A histidine on one helix of the target, a bacterial NAD-dependent protein deacylase, is the most distinctive residue of this site, drawing hydrogen bonds from both CDR1 and CDR3 of a nanobody (VHH) binder. Around it lie a patch of leucines, a tyrosine and several acidic side chains. All structures and effects on binding described here are model predictions, and experiments could show something different.

Target sequence: MSSVSKKLRDLLSSDVPTAILTGAGVSAECGIPTFRGDDGLWKKFKPQELANVDAFLRNPELVWNWYQHRREIINNVEPNPGHFCLARIEQKLSDFTLITQNIDGLHRRAGSQNILELHGNIQRNKCIKCSRLYEELVDEESETVPSCECGGMIRPDVVWFGEMLPQEILQKAYKATERSALFLSIGTSALVQPAASLPLLAQHRGAYLVEINTEPTVLTDLADEHFEGKFGEIFPRIIEECGLE

Starting nanobody sequence: EVQLVESGGGVVQPGGSLRLSCAASGFTISTYDLYWYRQAAGIERELIASITPDGRTKYVDSVKGRFTISRDNSENTMYLQMNSLRAEDTGLYYCTALNVVKDSRGIYDIIRYWGQGTLVTVSS

A model of the two together, with the target as the first chain:
């Protein structure tokens, strides 16, 4: 791992507005699978075939039970040391925002609280009809789709293919990005909009852009600083070197 | 249409100077981040200098103190002043412009344009 620059140390120690974007790479390190499944029931489906409103309306129990299967898998993995470090620095920085493309809820499990979940959260549900949120399952063992008080079906609170991102969350992400003096892009390919614009928007507005990724991306030569390696190994070292452990 | 056109390349002796220009047409550079890249034979393009809309500059160590990037928004042109040239500065020099703009749906998008390059040869 490259040494942490004086600039990055100064920014972290000065309690500047900080925003961090995480993508699939941080979850992959924890063993989150592609969700092709270990059993034969789910192997024959691509995610695009099940993660959409039309599929849910045609066969709601199929889609619901696919998400129940995914929830079980996610519940059996653990956040890595990087996730815990993110939660810890949130408590030490006065203007800190975590933005994630991930739906697995691992950041929240590690103790992060101010999280902008651009694609929703698989551990949360909502009514398809009235949008009422359900933070816990009504019947965690049920294979039937739960019903809302309004009579609508309960669905996972995630962004499906073809759906708009939650606009309030997206606008908060833009605001946090625009005001940041330090922006970290971690474990993302920087190719999927609208999240792909956030690191460059931050830098364009004057932020110091740091990338952490296992491989080079389109951001690598534009970032002010780049660390090649696993998030769970790199980020804790950065935080330790900057005295924010 | 939209173009970035580099000029000012040529053959120069070691220790000499050149000034490269990057003229934009079809768009206005005033809100764009601007960059110079260079590419030596058989090597990937490398970012060597950048300048933000508000004039903040950044240089790689190999050119720091010798090269100066600047912009003239009224002429819609960016420049690279290259002093104390060395043989390793030989290559194709490209300019690029990048902006982050909000589309009609309120979503930010990236616009990036590239020039075609101008050749700089440093040799006796």
């Amino acid at each position: 791992m490259s040494s942490v620059s004086k600039k990055l140390r100064d920014l972290l120690s000065s309690d500047v507005p900080t925003a961090i974007l995480t993508g699939a790479g941080v979850s992959a390190e924890c063993g989150i699978p592609t969700f092709r499944g270990d059993d034969g029931l789910w192997k024959k489906f691509k995610p695009q075939e099940l993660a959409n409103v039309d599929a849910f309306l045609r066969n709601p129990e199929l889609v619901w039970n696919w998400y129940q299967h995914r929830r079980e898998i996610i519940n059996n993995v653990e956040p890595n040391p990087g996730h815990f470090c993110l939660a810890r620095i949130e408590q030490k920085l006065s203007d800190f925002t975590l933005i994630t493309q991930n739906i697995d809820g691992l950041h929240r499990r590690a103790g992060s609280q101010n999280i902008l979940e651009l694609h929703g959260n698989i551990q949360r549900n909502k009514c398809i009809k009235c949008s009422r949120l359900y933070e816990e399952l009504v019947d965690e063992e049920s294979e039937t789709v739960p019903s809302c008080e309004c009579g609508g079906m309960i669905r996972p609170d995630v962004v499906w293919f073809g759906e708009m991102l939650p606009q309030e969350i997206l606008q908060k992400a833009y605001k946090a990005t625009e005001r940041s003096a330090l922006f970290l892009s971690i474990g993302t390919s920087a190719l999927v909009q609208p999240a792909a614009s956030l690191p460059l928007l931050a830098q364009h507005r004057g932020a110091y852009l740091v990338e952490i990724n296992t491989e080079p991306t389109v951001l690598t030569d534009l970032a002010d600083e780049h660390f090649e390696g696993k998030f769970g190994e790199i980020f804790p070292r950065i935080i330790e070197e900057c005295g924010l452990e | 249409e939209v173009q970035l056109v580099e000029s000012g390349g040529g053959v120069v002796q070691p220790g000499g100077s050149l000034r490269l220009s990057c003229a934009a047409s079809g768009f206005t550079i005033s809100t764009y981040d601007l960059y110079w890249y260079r590419q030596a034979a058989g090597i990937e393009r490398e970012l060597i200098a950048s300048i933000t809309p508000d004039g903040r500059t950044k240089y790689v160590d190999s050119v720091k103190g010798r090269f100066t990037i600047s912009r003239d928004n009224s002429e819609n042109t960016m420049y690279l002043q290259m002093n104390s040239l060395r043989a390793e500065d030989t290559g194709l020099y490209y300019c690029t412009a990048l902006n982050v703009v909000k589309d009609s749906r309120g979503i930010y998008d990236i616009i990036r344009y590239w020039g075609q390059g101008t050749l700089v040869t440093v040799s006796s």

Residues are numbered sequentially along each chain, not by an antibody scheme. In the starting design, the target histidine, H204, hydrogen bonds with binder D33, N99 and the backbone of T31. Binder V100, Y108 and I110 in CDR3 cover a helical surface that includes target Y174, S197, L200 and L201. Binder Y35 rests against target L222, and binder K58 forms a salt bridge with target D224. Each variant is made from the best design so far, the incumbent, and ranked against it.

The CDR3 substitution Y108I ranks far lower than the starting design. The tyrosine lies against target Y174 and L201 and hydrogen bonds to E178, while its backbone bonds to Y174 and S197. With isoleucine, the nanobody has no reliable predicted placement. Isoleucine is hydrophobic but has neither the ring nor the hydroxyl, which suggests that nonpolar character alone is insufficient here.

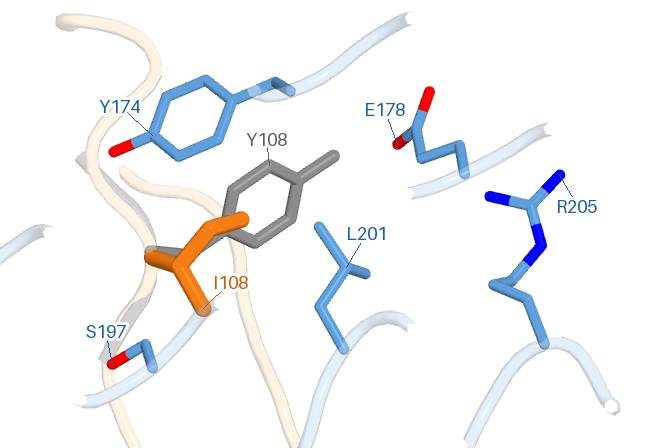
Binder Y108I, with the old side chain in gray, the new one in orange, and target Y174, E178, S197, L201 and R205 in blue. In every panel, a dashed line is a polar contact in that particular model; the description keeps to bonds found in a majority of the models.

I110N, also in CDR3, ranks far below the starting design. The isoleucine sits against target S197 and L200, and the asparagine variant yields no dependable model of the complex. A polar amide is probably a poor partner for the leucine, since covering it would mean stripping away its water with little in return.

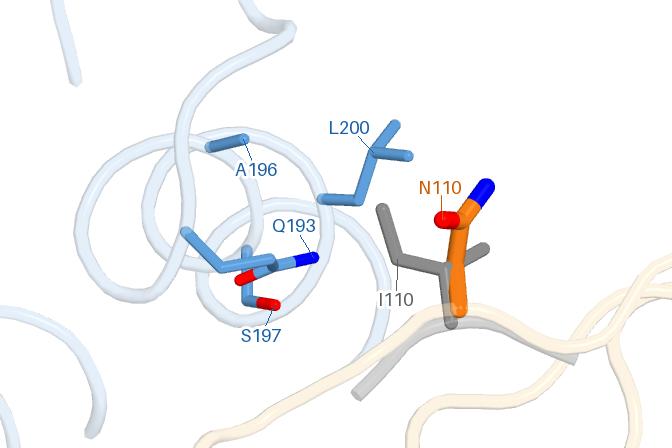
Binder I110N, overlaid on the earlier design's pose, beside target Q193, A196, S197 and L200.

In CDR1, Y35H ranks higher and becomes the incumbent. Tyrosine and histidine both lean on target L222, so the contacts do not explain the gain. The smaller ring may simply fit more comfortably while still offering the leucine a flat face.

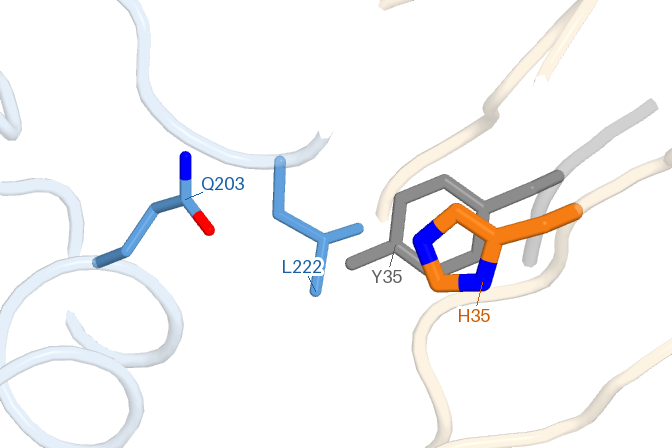
Binder Y35H with target Q203 and L222.

The CDR3 variant I107L ranks far lower than the new incumbent. I107 only grazes target L170, Y174 and P194, yet its isomer leaves the binding geometry uncertain. Such light contact does not account for so large a drop. One possibility is that the β-branched isoleucine helps shape the loop that presents the neighbouring Y108.

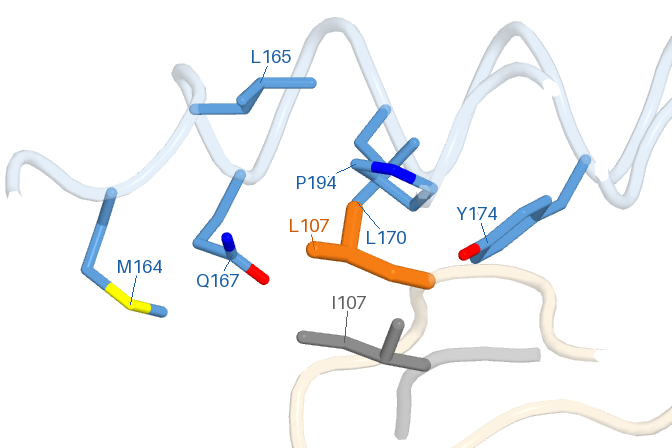
Binder I107L, superimposed on the earlier design's pose, among target residues including L170, Y174 and P194.

With K102R in CDR3, the design ranks much lower. The lysine donates a hydrogen bond to target Q171, whereas the arginine variant cannot be placed on the target with confidence. Both residues are positively charged, so the likelier difficulty is the bulk or bonding geometry of the guanidinium group.

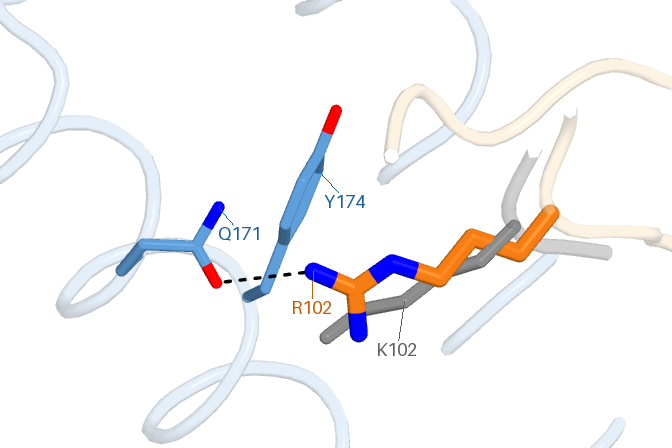
Binder K102R near target Q171 and Y174.

N99Y ranks far below the incumbent. This CDR3 asparagine belongs to the polar group surrounding target H204 and hydrogen bonds to it. No trustworthy arrangement emerges for the tyrosine variant, plausibly because a long aromatic side chain cannot put its polar group where the short amide does and crowds the histidine.

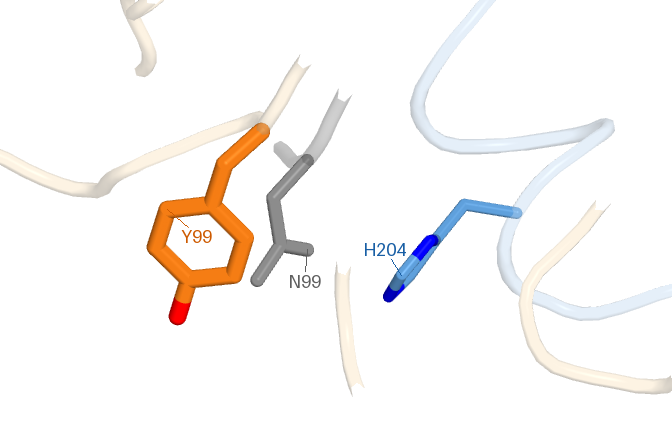
Binder N99Y next to target H204.

D109Q, in CDR3, ranks higher and is carried forward alongside Y35H. Aspartate and glutamine alike make only glancing contact with target Q193 and S197, so no new interaction at this position accounts for the result. Removing a negative charge between binder Y108 and I110 may lower the cost of bringing this stretch of loop against the target.

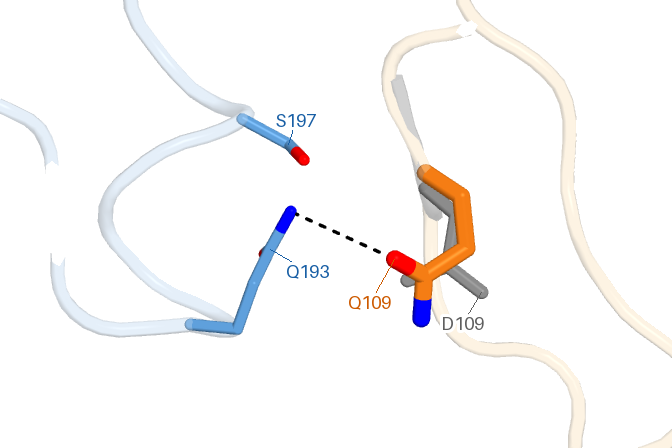
Binder D109Q with target Q193 and S197.

Against this doubly substituted incumbent, R112F ranks lower. The CDR3 arginine just brushes target L222, and the phenylalanine keeps no consistent contact with the target. The substitution thus appears to trade a well-solvated charged group for a hydrophobic ring that finds no partner, despite the leucine nearby.

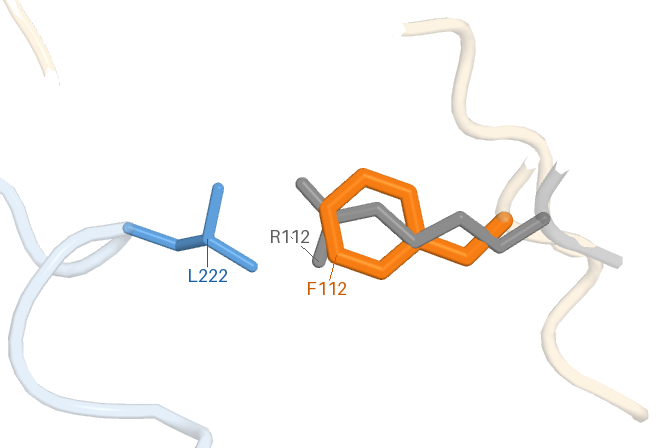
Binder R112F and target L222.

Y108V also ranks lower. In the incumbent, Y108 presses against target Y174, E178 and L201, hydrogen bonds to E178 and R205, and bonds through its backbone to Y174 and S197. Valine keeps the backbone bond to Y174 and touches Y174, S197 and L201, but the hydrogen bonds to E178, R205 and S197 disappear. Binder V100 also exchanges its contact with target L200 for one with H204. A short side chain seems able to occupy the near part of this surface without reaching the charged residues beyond.

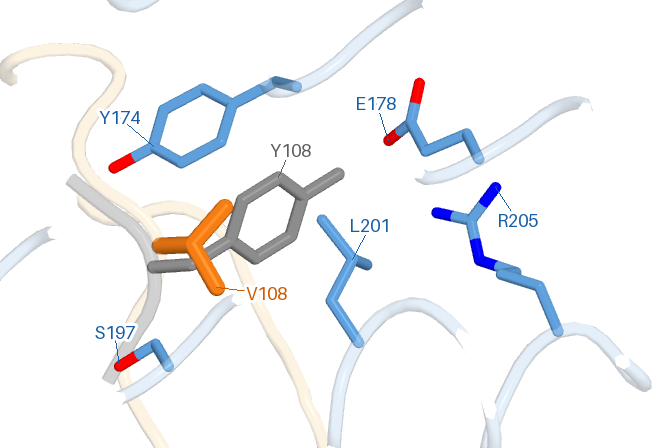
Binder Y108V among target Y174, E178, S197, L201 and R205.

The Y108F variant ranks far lower than the incumbent. Phenylalanine preserves the backbone hydrogen bonds and the packing against target Y174, E178 and L201, but the side-chain bonds to E178 and R205 are lost and the nanobody shifts on the target. Because only the hydroxyl is removed, this is the clearest indication that it helps hold the predicted pose. The ring alone appears to offer little, since valine, which also lacks the hydroxyl, suffers a smaller drop.

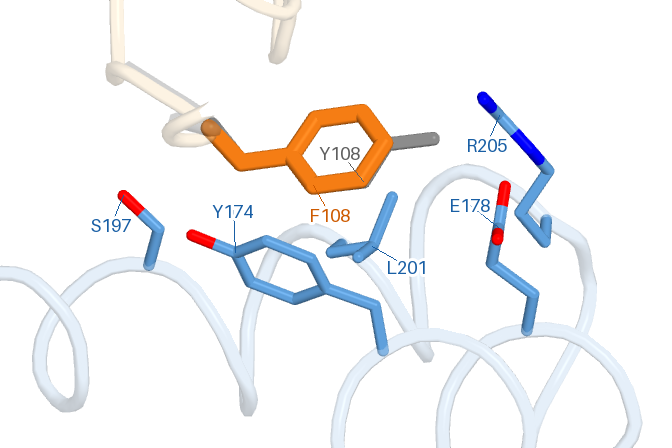
Binder Y108F with target Y174, E178, S197, L201 and R205.

Y108I, now made in the presence of H35 and Q109, again ranks far lower. This time the complex can be modelled, and isoleucine retains only the backbone bond and packing with target Y174. Elsewhere, binder T31 loses its backbone bond to target H204, and binder V100 moves from target L200 to H204. This wider disturbance may be why isoleucine fares worse than the similar valine.

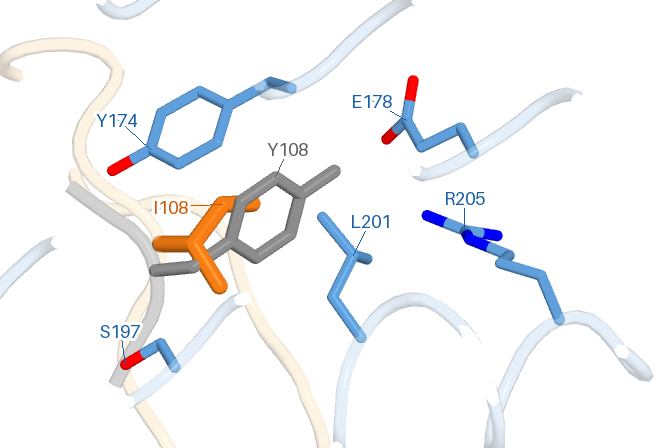
Binder Y108I surrounded by target Y174, E178, S197, L201 and R205.

Shortening a CDR3 side chain with I110V gives a much lower rank. Isoleucine contacts target S197 and L200, and with one carbon fewer the predicted complex is no longer well defined. Valine keeps both hydrophobicity and β-branching, so polarity cannot be the whole explanation at this position. Together with I110N, the result suggests that the full length and shape of isoleucine matter.

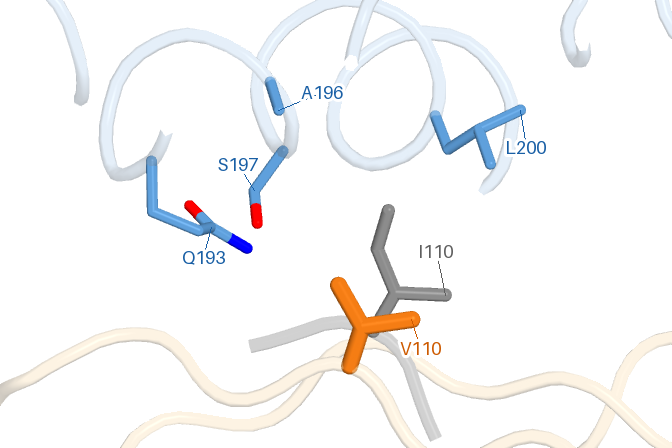
Binder I110V, laid over the earlier design's pose, with target Q193, A196, S197 and L200.

Y108T ranks far beneath the incumbent. Where tyrosine spans the surface from target Y174 and L201 to E178 and R205, threonine gives no credible docked structure. It does carry a hydroxyl, but presumably too close to the backbone to reach the charged pair. Every replacement tried here is consistent with a need for a hydroxyl at the far end of a ring.

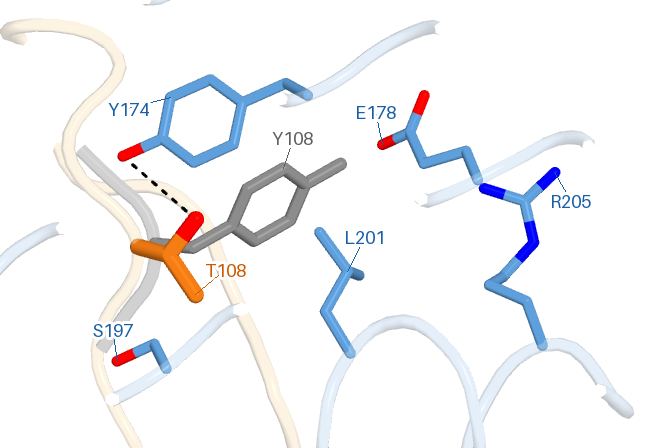
Binder Y108T beside target Y174, E178, S197, L201 and R205.

T31Q in CDR1 ranks about level with the incumbent and is not carried forward. Both residues hydrogen bond to target H204 through the backbone, which probably explains why the change of side chain matters so little.

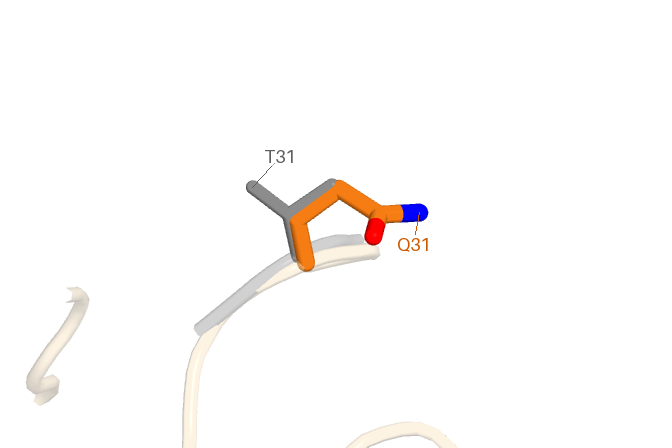
Binder T31Q, with no target residue close enough to be drawn.

The best design overall carries Y35H and D109Q, each of which raises the rank in its own step. It ranks far higher than the starting design, and its interface is predicted with confidence.

Final nanobody sequence: EVQLVESGGGVVQPGGSLRLSCAASGFTISTYDLHWYRQAAGIERELIASITPDGRTKYVDSVKGRFTISRDNSENTMYLQMNSLRAEDTGLYYCTALNVVKDSRGIYQIIRYWGQGTLVTVSS

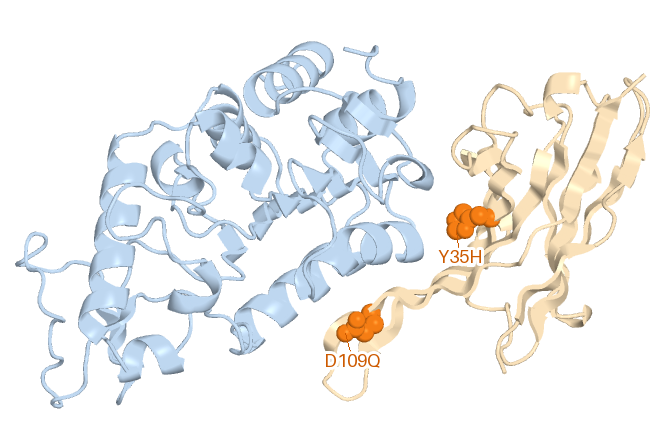
The whole final complex, with the target in pale blue, the binder in pale orange and the side chains that differ from the start as orange spheres.

Against this target, the predictions favor a binder whose CDR3 closely fits the helical surface. Binder position 108 calls for tyrosine, with its ring against target Y174 and L201, its hydroxyl reaching E178 and R205, and its backbone bonded to Y174 and S197. Position 110 calls for isoleucine against target S197 and L200, and position 99 for a compact hydrogen-bonding residue such as asparagine beside target H204. Isoleucine is preferred at 107 and lysine at 102, which in the final model rests on target Y174. Histidine is favored over tyrosine at 35, and neutral glutamine over aspartate at 109, while position 31 acts through its backbone and accepts threonine or glutamine.

The remaining contacts appear in the final model but are untested by substitution. Binder D33 bonds to target H204, binder V100 covers target L200 and L201, and binder K58 pairs with target D224. From the nanobody framework, Y37 hydrogen bonds to target D221, and L47 lies against target D221 and L222.

The predictions disfavor removing the hydroxyl or shortening the side chain at 108, a smaller or polar residue at 110, and a bulky aromatic at 99 or 112. They also argue against assuming that a conservative exchange is safe in this CDR3, since K102R, I107L, Y108F and I110V all rank far lower.